Client: This site on a CENP-V/GFA domain-containing protein from Gammaproteobacteria mixes acidic side chains with aromatic rings and cysteines. How does an antibody Fv satisfy the polar groups while covering the greasy ones?

The target is: MIEVSCHCGNIKITVPATTETVTSCNCSACSKYASLWAYFSPTEVTINAAKDAISSYCWGYKTLEFHHCNNCGCLTHYTPTKIGNQNRMAVNFRLVNPNIIRSLRTRCVDGAADTWVEIKP

The starting Fv is: VH: QVQLVQSGAEVKKPGSSVKVSCKASGYNFNSYAISWVRQAPGQGLEYLGYINLYFDIKNYNDKFKGRVTITADKSTSTAYMELSSLRSEDTAVYYCARFLDSDGKGKSDVWGQGTMVTVSS VL: DVVMTQSPLSLPVTLGQPASISCRSSQSVLDPFNANSLYWFQQRPGQSPRRLIYKVLFRDSGVPDRFSGSGSGTDFTLKISRVEAEDVGVYYCMQSFQSPPTFGQGTKLEIK

The predicted pose of the binder on its target:
């Protein structure tokens, strides 16, 4: 199991240690967040936070919400909205121990063009 | 007036090359991807490739591997598609278009008027 | 390549009646943002294509609300609630998630 937490510790997320690849998307939101996404079924993810510790941002075609810590501002995860596919969510592995991230393949993709073509670094 | 204006019709011999231009006006050319799509007479649409001008990313349909080259001149807001080693089955109308966007803000697509390329001996 | 299969390929419709066009992808087109990268285009006779629907559900500006998209998994549908004379043309679905983007064969809509 891997634990992902925001900087102040108010949001703690536990996920299975099954991730081999993280995704870096170049869209306007992901570029500004500098996020690295790892994908999971919502049933695999445990989120330990007070309900009022999390704020959300819904953007674009509104199939997902981005979630961040109210206190320290860290972007921790995103979840589907009602109109998004319900079987997947993402956790921001930018917040994971850098030694773990270094062992993972980073897949850079052209999400800004909606082609999701893998970009050479 | 958002526009994509293409170069005129061309008649080519088998084995030669064609280069179609696509001049953008009325929007920030450097902020979007330009796609190239063709349509043989009486047939459907076929994707050739794209250039994402903001990130300088290109990708081509492998069906045309080695024959298609997409470039752009940002100073003149003009994209180019070159198809080499022409065959009779390359006879088609060639379109440039802006229709892929991950932002989901309902921006209208823009299509060039099409450029007829006829390949005949 | 992802194969996009449209049905029917020819669709004669009585004016004022509904029309429905099916599009099936050979593989998932679900993008990382939990949306399917699935588009619908209309091409009227003698014109460039025009985008009608993006991301399965969203009508472009200026597209009449009689057009709607739906679908999940690999099965997608374009519906026209009441066909009008200006709807004559060829309709294409397209996916952009898996390189290269690929179009369906087209569905020719005619008034009978």
């Amino acid at each position: 199991m891997i634990e992902v937490s925001c900087h102040c510790g108010n949001i703690k997320i536990t996920v299975p240690a099954t991730t081999e690849t993280v995704t870096s998307c170049n869209c306007s939101a992901c570029s500004k967040y500098a996020s690295l996404w790892a994908y999971f079924s919502p049933t695999e993810v445990t989120i330990n936070a007070a309900k009022d510790a999390i704020s959300s941002y819904c953007w674009g075609y509104k199939t997902l919400e981005f979630h961040h810590c109210n206190n320290c501002g860290c972007l921790t995860h995103y979840t589907p909205t009602k109109i998004g596919n319900q079987n997947r969510m993402a956790v921001n592995f930018r917040l994971v121990n850098p030694n773990i991230i270094r062992s993972l393949r980073t897949r850079c993709v052209d999400g800004a063009a909606d082609t999701w073509v893998e970009i050479k670094p | 007036q958002v526009q994509l204006v293409q170069s005129g019709a061309e008649v080519k011999k088998p084995g030669s090359s064609v280069k179609v231009s696509c001049k953008a006006s009325g929007y920030n050319f450097n902020s979007y991807a330009i796609s190239w799509v063709r349509q043989a007479p009486g047939q459907g649409l076929e994707y050739l490739g794209y250039i994402n001008l903001y990130f300088d990313i290109k990708n081509y349909n492998d069906k045309f591997k080695g024959r298609v080259t997409i470039t752009a001149d940002k100073s003149t807001s003009t994209a180019y598609m070159e198809l080499s080693s022409l065959r009779s089955e390359d006879t088609a109308v060639y379109y440039c278009a802006r229709f892929l966007d991950s932002d989901g803000k309902g921006k209208s697509d823009v299509w060039g008027q099409g450029t007829m390329v006829t390949v005949s001996s | 390549d992802v194969v996009m299969t449209q049905s029917p390929l020819s669709l004669p419709v009585t004016l004022g009646q509904p029309a429905s066009i099916s599009c099936r992808s050979s593989q998932s087109v679900l993008d990382p943002f939990n949306a399917n990268s699935l588009y619908w285009f209309q091409q009227r006779p003698g014109q460039s294509p025009r985008r009608l629907i993006y991301k399965v559900l969203f009508r472009d500006s200026g597209v009449p609300d009689r057009f709607s998209g739906s679908g999940s998994g690999t099965d997608f549908t374009l519906k026209i609630s009441r066909v009008e004379a200006e709807d004559v043309g060829v309709y294409y679905c397209m996916q952009s998630f898996q390189s290269p983007p690929t179009f369906g064969q087209g569905t020719k809509l005619e008034i009978k």

Consultant: All structures and binding effects here, however plausible, are computed rather than measured. HC and LC mark the binder's heavy and light chains, each numbered sequentially; unprefixed residues are the target's. Initially, CDR-H2 lies against D110 and V117, CDR-L1 covers L64, Y78 and W116, and LC side chains surround D114. Each round modifies the reference, the best design so far.

Client: Does LC L30Y strengthen the binder's hold on the target?

Consultant: No, predicted binding gets far weaker. This CDR-L1 leucine rests against N85 and R88. Tyrosine may be too bulky there, but the variant cannot be placed reliably, so that is only an inference.

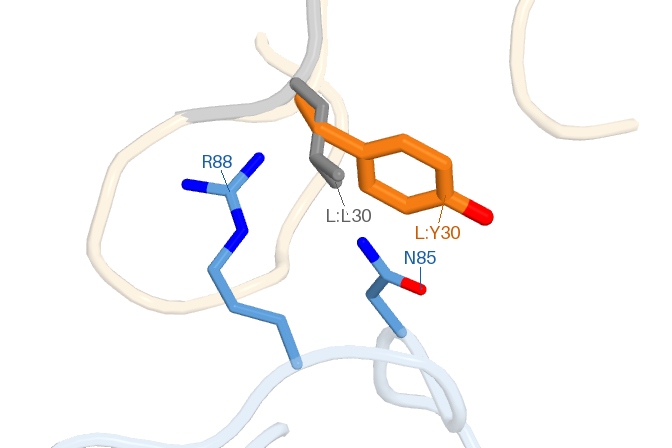
LC L30Y is shown near N85 and R88, with the old side chain gray, the new one orange and target residues blue. These views use one predicted model apiece and draw its polar contacts as dashes; the description keeps to bonds found in a majority of the models.

Client: I'd welcome your opinion on whether LC F97Y pushes affinity up or down.

Consultant: Neither direction, the predictions suggest, so the reference stays. Either ring at this CDR-L3 position lies against W116, and the added hydroxyl finds no hydrogen-bond partner on the target.

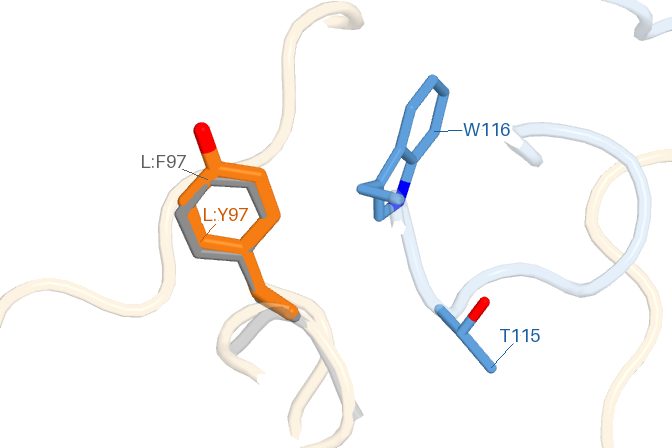
LC F97Y is shown with T115 and W116.

Client: Should HC L53P/K58I/L100G with LC L57S be considered a downgrade?

Consultant: Yes, a predicted downgrade. HC 53 and 58 make no lasting target contact before or after. HC 100 in CDR-H3 stops brushing T115, and LC 57 stops brushing I83. Elsewhere, LC S37 and LC S96 lose hydrogen bonds to the D114 side chain, suggesting an indirect effect on loop shape that cannot be assigned to one replacement.

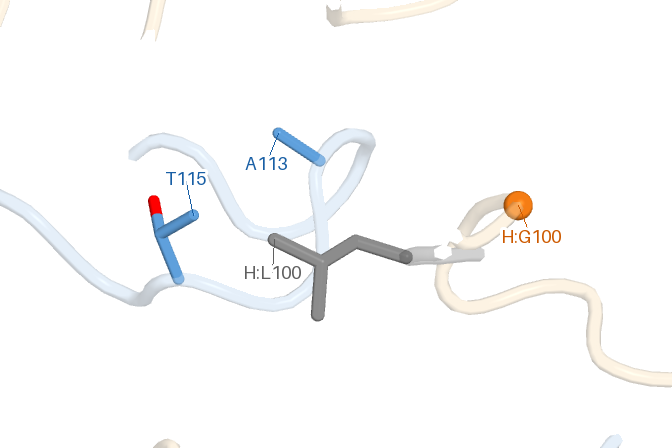
HC L100G is shown with A113 and T115.

Client: Does LC P32K/N34G/Y39L/F58H tighten the hold?

Consultant: No, modelled binding is far weaker. In the reference, LC P32 sits against target Y39 and W116, LC N34 bonds to the N85 and R88 backbones, LC Y39 bonds to D114, and LC F58 meets Y61. The variant has no trustworthy pose, so which change matters most is unclear.

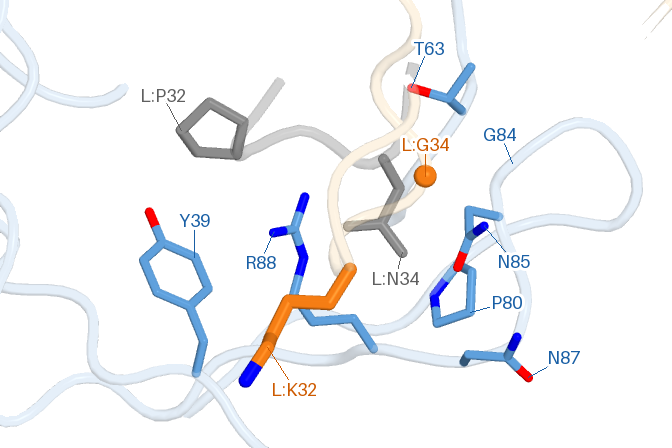
LC P32K/N34G is overlaid on the earlier pose, near target Y39, G84, N85 and R88.

Client: Would HC F55Q/D101I with LC S37H/Y39R move affinity up or down?

Consultant: Far down, as computed. The replacements remove the HC ring against N26, an HC aspartate grazing A112 through D114, and LC hydroxyls that bond to D114. Arginine might seem a natural partner for that acid, but no dependable arrangement emerges to show such a pairing.

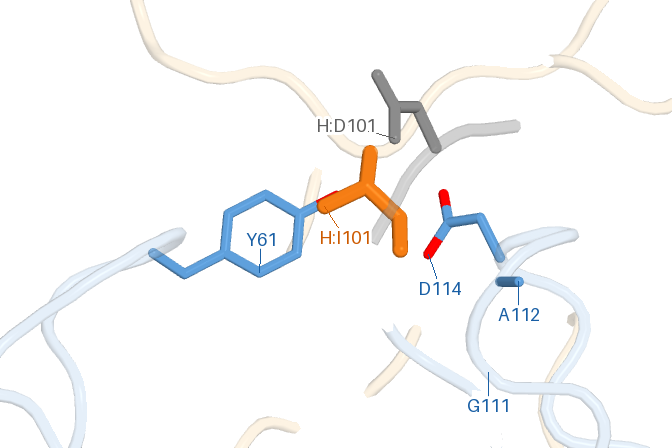
HC D101I is shown with Y61, G111, A112 and D114.

Client: We would like to know whether LC D31Q is a downgrade from the reference.

Consultant: Yes, it is expected to bind less well. The CDR-L1 aspartate sits near the like-charged D114, but also leans on W116 and hydrogen-bonds through its backbone to R88. Glutamine merely grazes R88. Losing those contacts apparently outweighs any relief from repulsion.

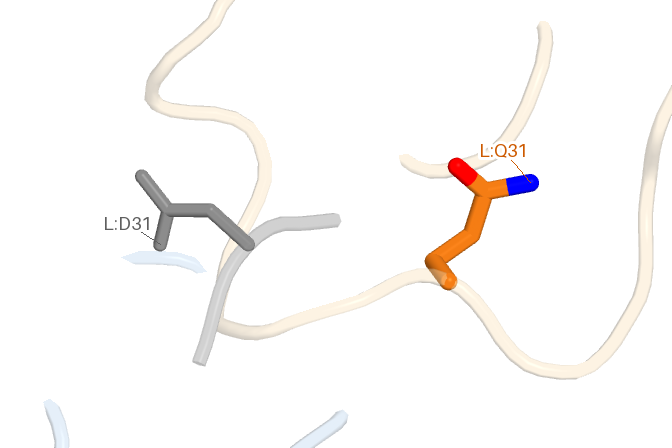
LC D31Q is shown with the old binder overlaid on the new pose.

Client: Does HC D101T strengthen binding?

Consultant: Yes, predicted binding strengthens, and this becomes the reference. The CDR-H3 aspartate only skims A112, A113 and D114. Threonine hydrogen-bonds to Y61 and D114 and nestles against Y61, while HC D103 gains a backbone bond to A112, although HC Y50 loses some packing. A neutral hydroxyl donor probably suits D114 better than another carboxylate does.

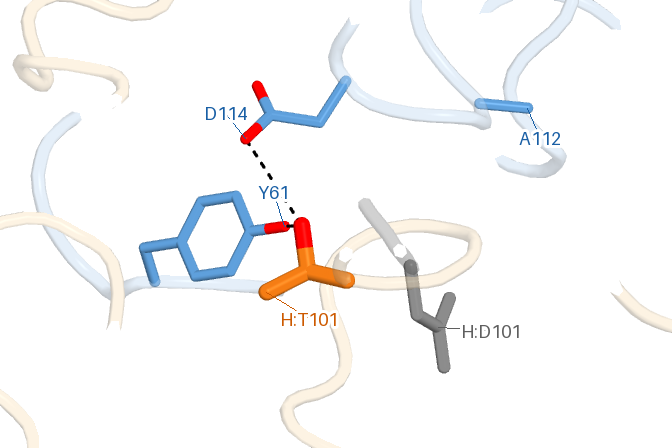
HC D101T is shown with Y61, A112 and D114.

Client: In your opinion, which way does HC D103S push affinity?

Consultant: Down, by prediction. This CDR-H3 aspartate fits against C27, S28 and W59, bonding to both the side chain and backbone of S28 and to the A112 backbone. Serine makes only glancing contact with C27, W59 and Y61, presumably lacking the reach and acceptor atoms to hold S28.

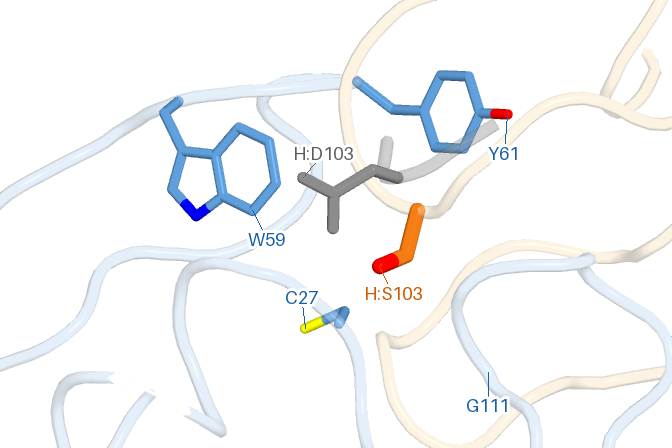
HC D103S is shown near C27, W59, Y61 and G111, with the old binder overlaid on the new pose.

Client: Should we count LC A35Q as a downgrade?

Consultant: Yes, a computed downgrade. Alanine in CDR-L1 touches T63; glutamine keeps that contact, adds a hydrogen bond there and reaches Y61. However, packing between LC N34 and G84 disappears, as does that between LC K55 and D114. The longer side chain may unsettle its neighbours, since its own contacts do not explain the decline.

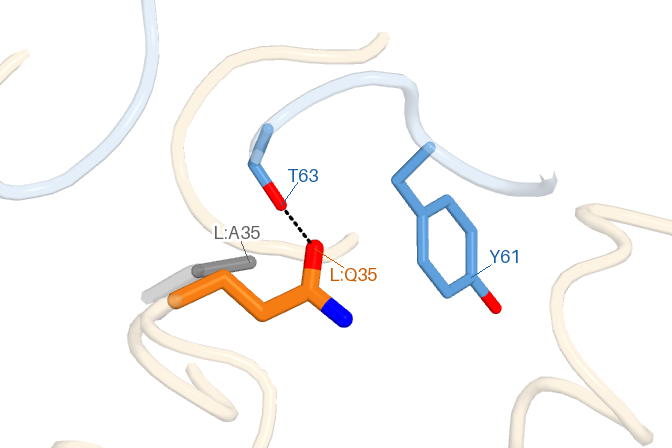
LC A35Q is shown with Y61 and T63.

Client: Does HC D103W give a firmer hold?

Consultant: No, predicted binding gets weaker. Tryptophan still lies against C27 and W59, but the hydrogen bonds to S28 and A112 vanish. Taken with serine, this suggests that the position depends on aspartate's polar interactions, for which bulk is no substitute.

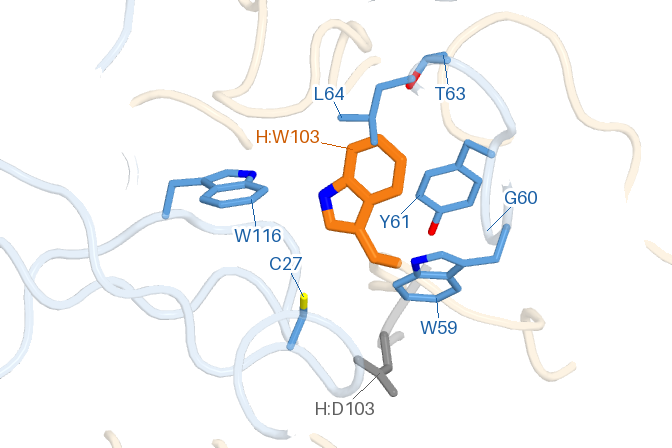
HC D103W is shown with surrounding residues including C27, W59 and Y61.

Client: Does affinity go up or down with HC F55T/N59F and LC F33Y/N34P?

Consultant: Down, in the modelling. HC 55 loosens its contact with N26, while HC 59 stays against V117. LC Y33 keeps L64 and W116 and reaches target Y39, but leaves C27, C30, Y78 and the T63 bond. LC P34, lacking both a backbone NH and a side-chain amide, gives up the bonds to N85 and R88. Any of these losses could contribute.

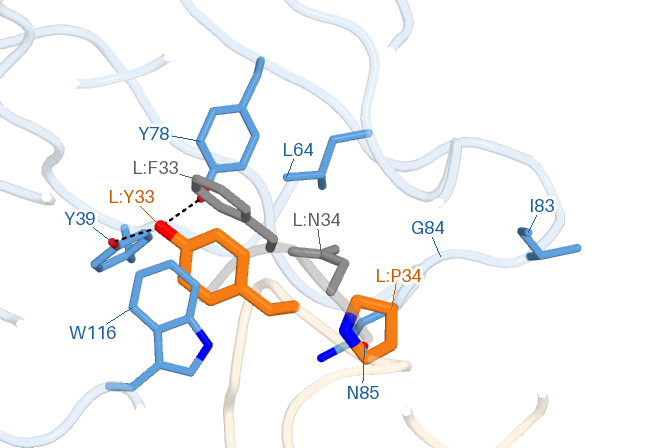
LC F33Y/N34P is shown with target residues including Y39, L64, Y78, N85 and W116.

Client: Is HC I57N a step down from the reference?

Consultant: Yes, a predicted step down. The CDR-H2 isoleucine presses against D110 and I119. Asparagine retains I119 and trades the D110 packing for a hydrogen bond. With HC Y50 and HC N52 already bonding to that acid, the amide may not repay the cost of shedding its water.

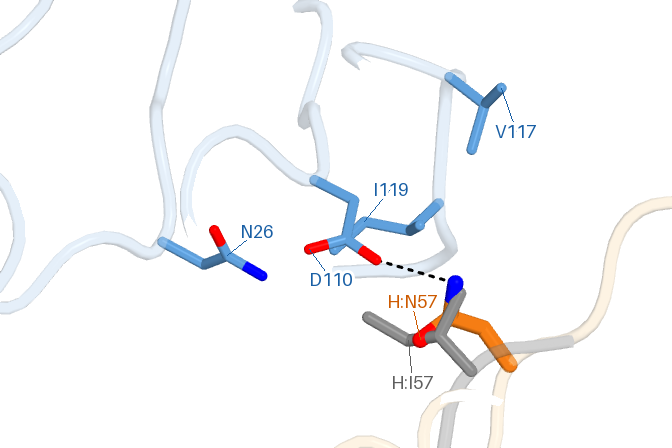
HC I57N is shown with N26, D110, V117 and I119.

Client: Does HC K58I/L100G/T101D with LC L57P strengthen the hold?

Consultant: No, computed binding is far weaker. Restoring aspartate at HC 101 removes its hydrogen bonds to Y61 and D114. HC D103 also loses its bond to A112, and LC S37 its bond to D114. The other replaced residues have little or no target contact either way. This fits the earlier preference for threonine, though the accompanying replacements may share the blame.

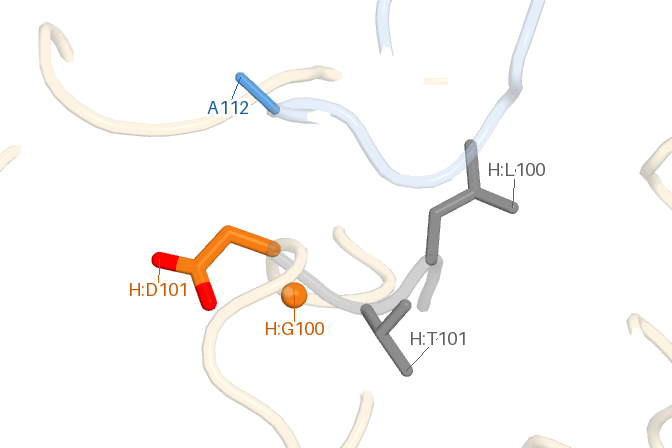
HC L100G/T101D is shown near A112, with the old binder overlaid on the new pose.

Client: I'd welcome your view on whether LC F33L raises or lowers affinity.

Consultant: It raises predicted affinity and is carried forward. Leucine keeps C30, L64, W116 and the backbone bond to T63, while releasing C27 and Y78. Next door, LC N34 gains hydrogen bonds to T63 as it loses bonds to N85 and R88. A smaller hydrophobic side chain may let CDR-L1 settle more comfortably.

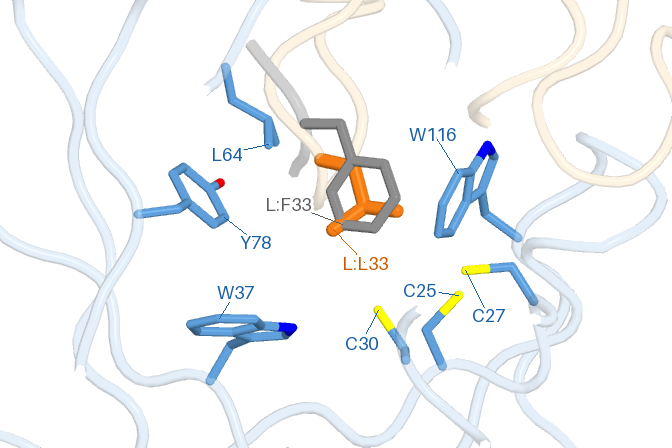
LC F33L is shown with C25, C27, C30, W37, L64, Y78 and W116.

Client: Would you consider HC F55H with LC P32W/N34V/K55W a downgrade?

Consultant: Yes, a large one in the predictions. LC 32 leaves W116 and its backbone bonds to target Y39 and Y78, reaching R107 and R88 instead. LC V34 keeps L64 and Y78 but loses the T63 bonds. LC W55 hydrogen-bonds to D114 but cannot reproduce lysine's salt bridge. HC H55 gains a bond to the N26 backbone while leaving A112. Collectively, the new contacts seem poor compensation.

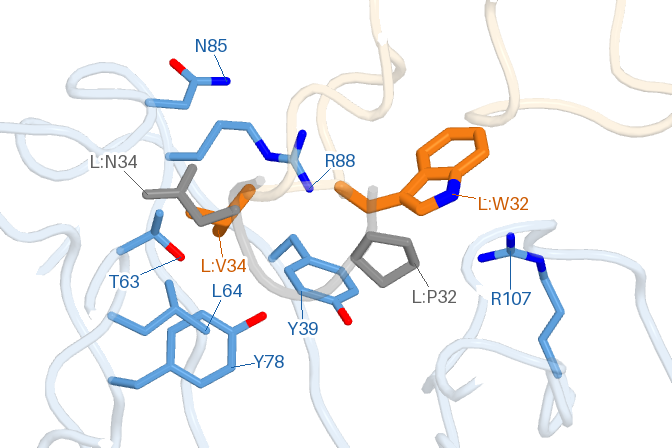
LC P32W/N34V is shown with target residues including Y39, L64, Y78, R88 and R107.

Client: Does HC A33V/G106A with LC F97V/P101Q strengthen binding?

Consultant: Yes, modelled binding strengthens, making this the reference. In CDR-H1, valine sits snugly against A113, which alanine only brushes. HC 106 remains without lasting target contact. In CDR-L3, LC V97 has only faint contact with W116, LC Q101 just reaches T115, and LC S96 loses its bond to the D114 side chain. Better packing at A113 is a plausible cause, but no replacement is tested alone.

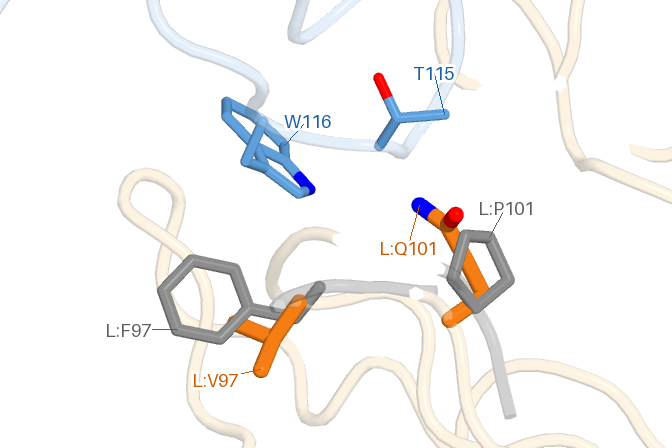
LC F97V/P101Q is shown with T115 and W116.

Client: Which design comes out best overall?

Consultant: The one carrying HC A33V/D101T/G106A and LC F33L/F97V/P101Q. It is predicted to be far better than the start, with a confidently modelled interface.

Its sequence is: VH: QVQLVQSGAEVKKPGSSVKVSCKASGYNFNSYVISWVRQAPGQGLEYLGYINLYFDIKNYNDKFKGRVTITADKSTSTAYMELSSLRSEDTAVYYCARFLTSDGKAKSDVWGQGTMVTVSS VL: DVVMTQSPLSLPVTLGQPASISCRSSQSVLDPLNANSLYWFQQRPGQSPRRLIYKVLFRDSGVPDRFSGSGSGTDFTLKISRVEAEDVGVYYCMQSVQSPQTFGQGTKLEIK

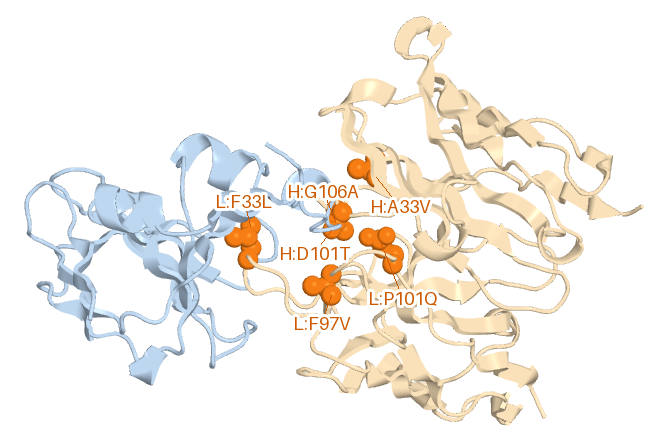
The whole final complex is shown with the target pale blue, the binder pale orange and side chains that differ from the start as orange spheres.

Client: So what does this target want from a binder?

Consultant: The predictions favor surrounding D114 with hydroxyl donors at HC T101, LC S37 and LC Y39, plus the positive charge of LC K55. Nearby Y61 takes packing from HC T101, LC K55 and LC F58. Aspartate is preferred at HC 103, facing S28, and over glutamine at LC 31, so each acid needs judging by its own contacts.

They also favor moderately sized hydrophobic side chains: LC L33 against C30, L64 and W116, LC L30 beside N85 and R88, HC I57 by I119, and possibly HC V33 on A113. HC Y50 and HC N52 supply hydrogen bonds to D110.

They argue against an acid at HC 101, tyrosine at LC 30, glutamine at LC 35 and asparagine at HC 57. Replacing LC P32, LC N34 or HC L100 also looks risky, although that evidence comes only from combined replacements.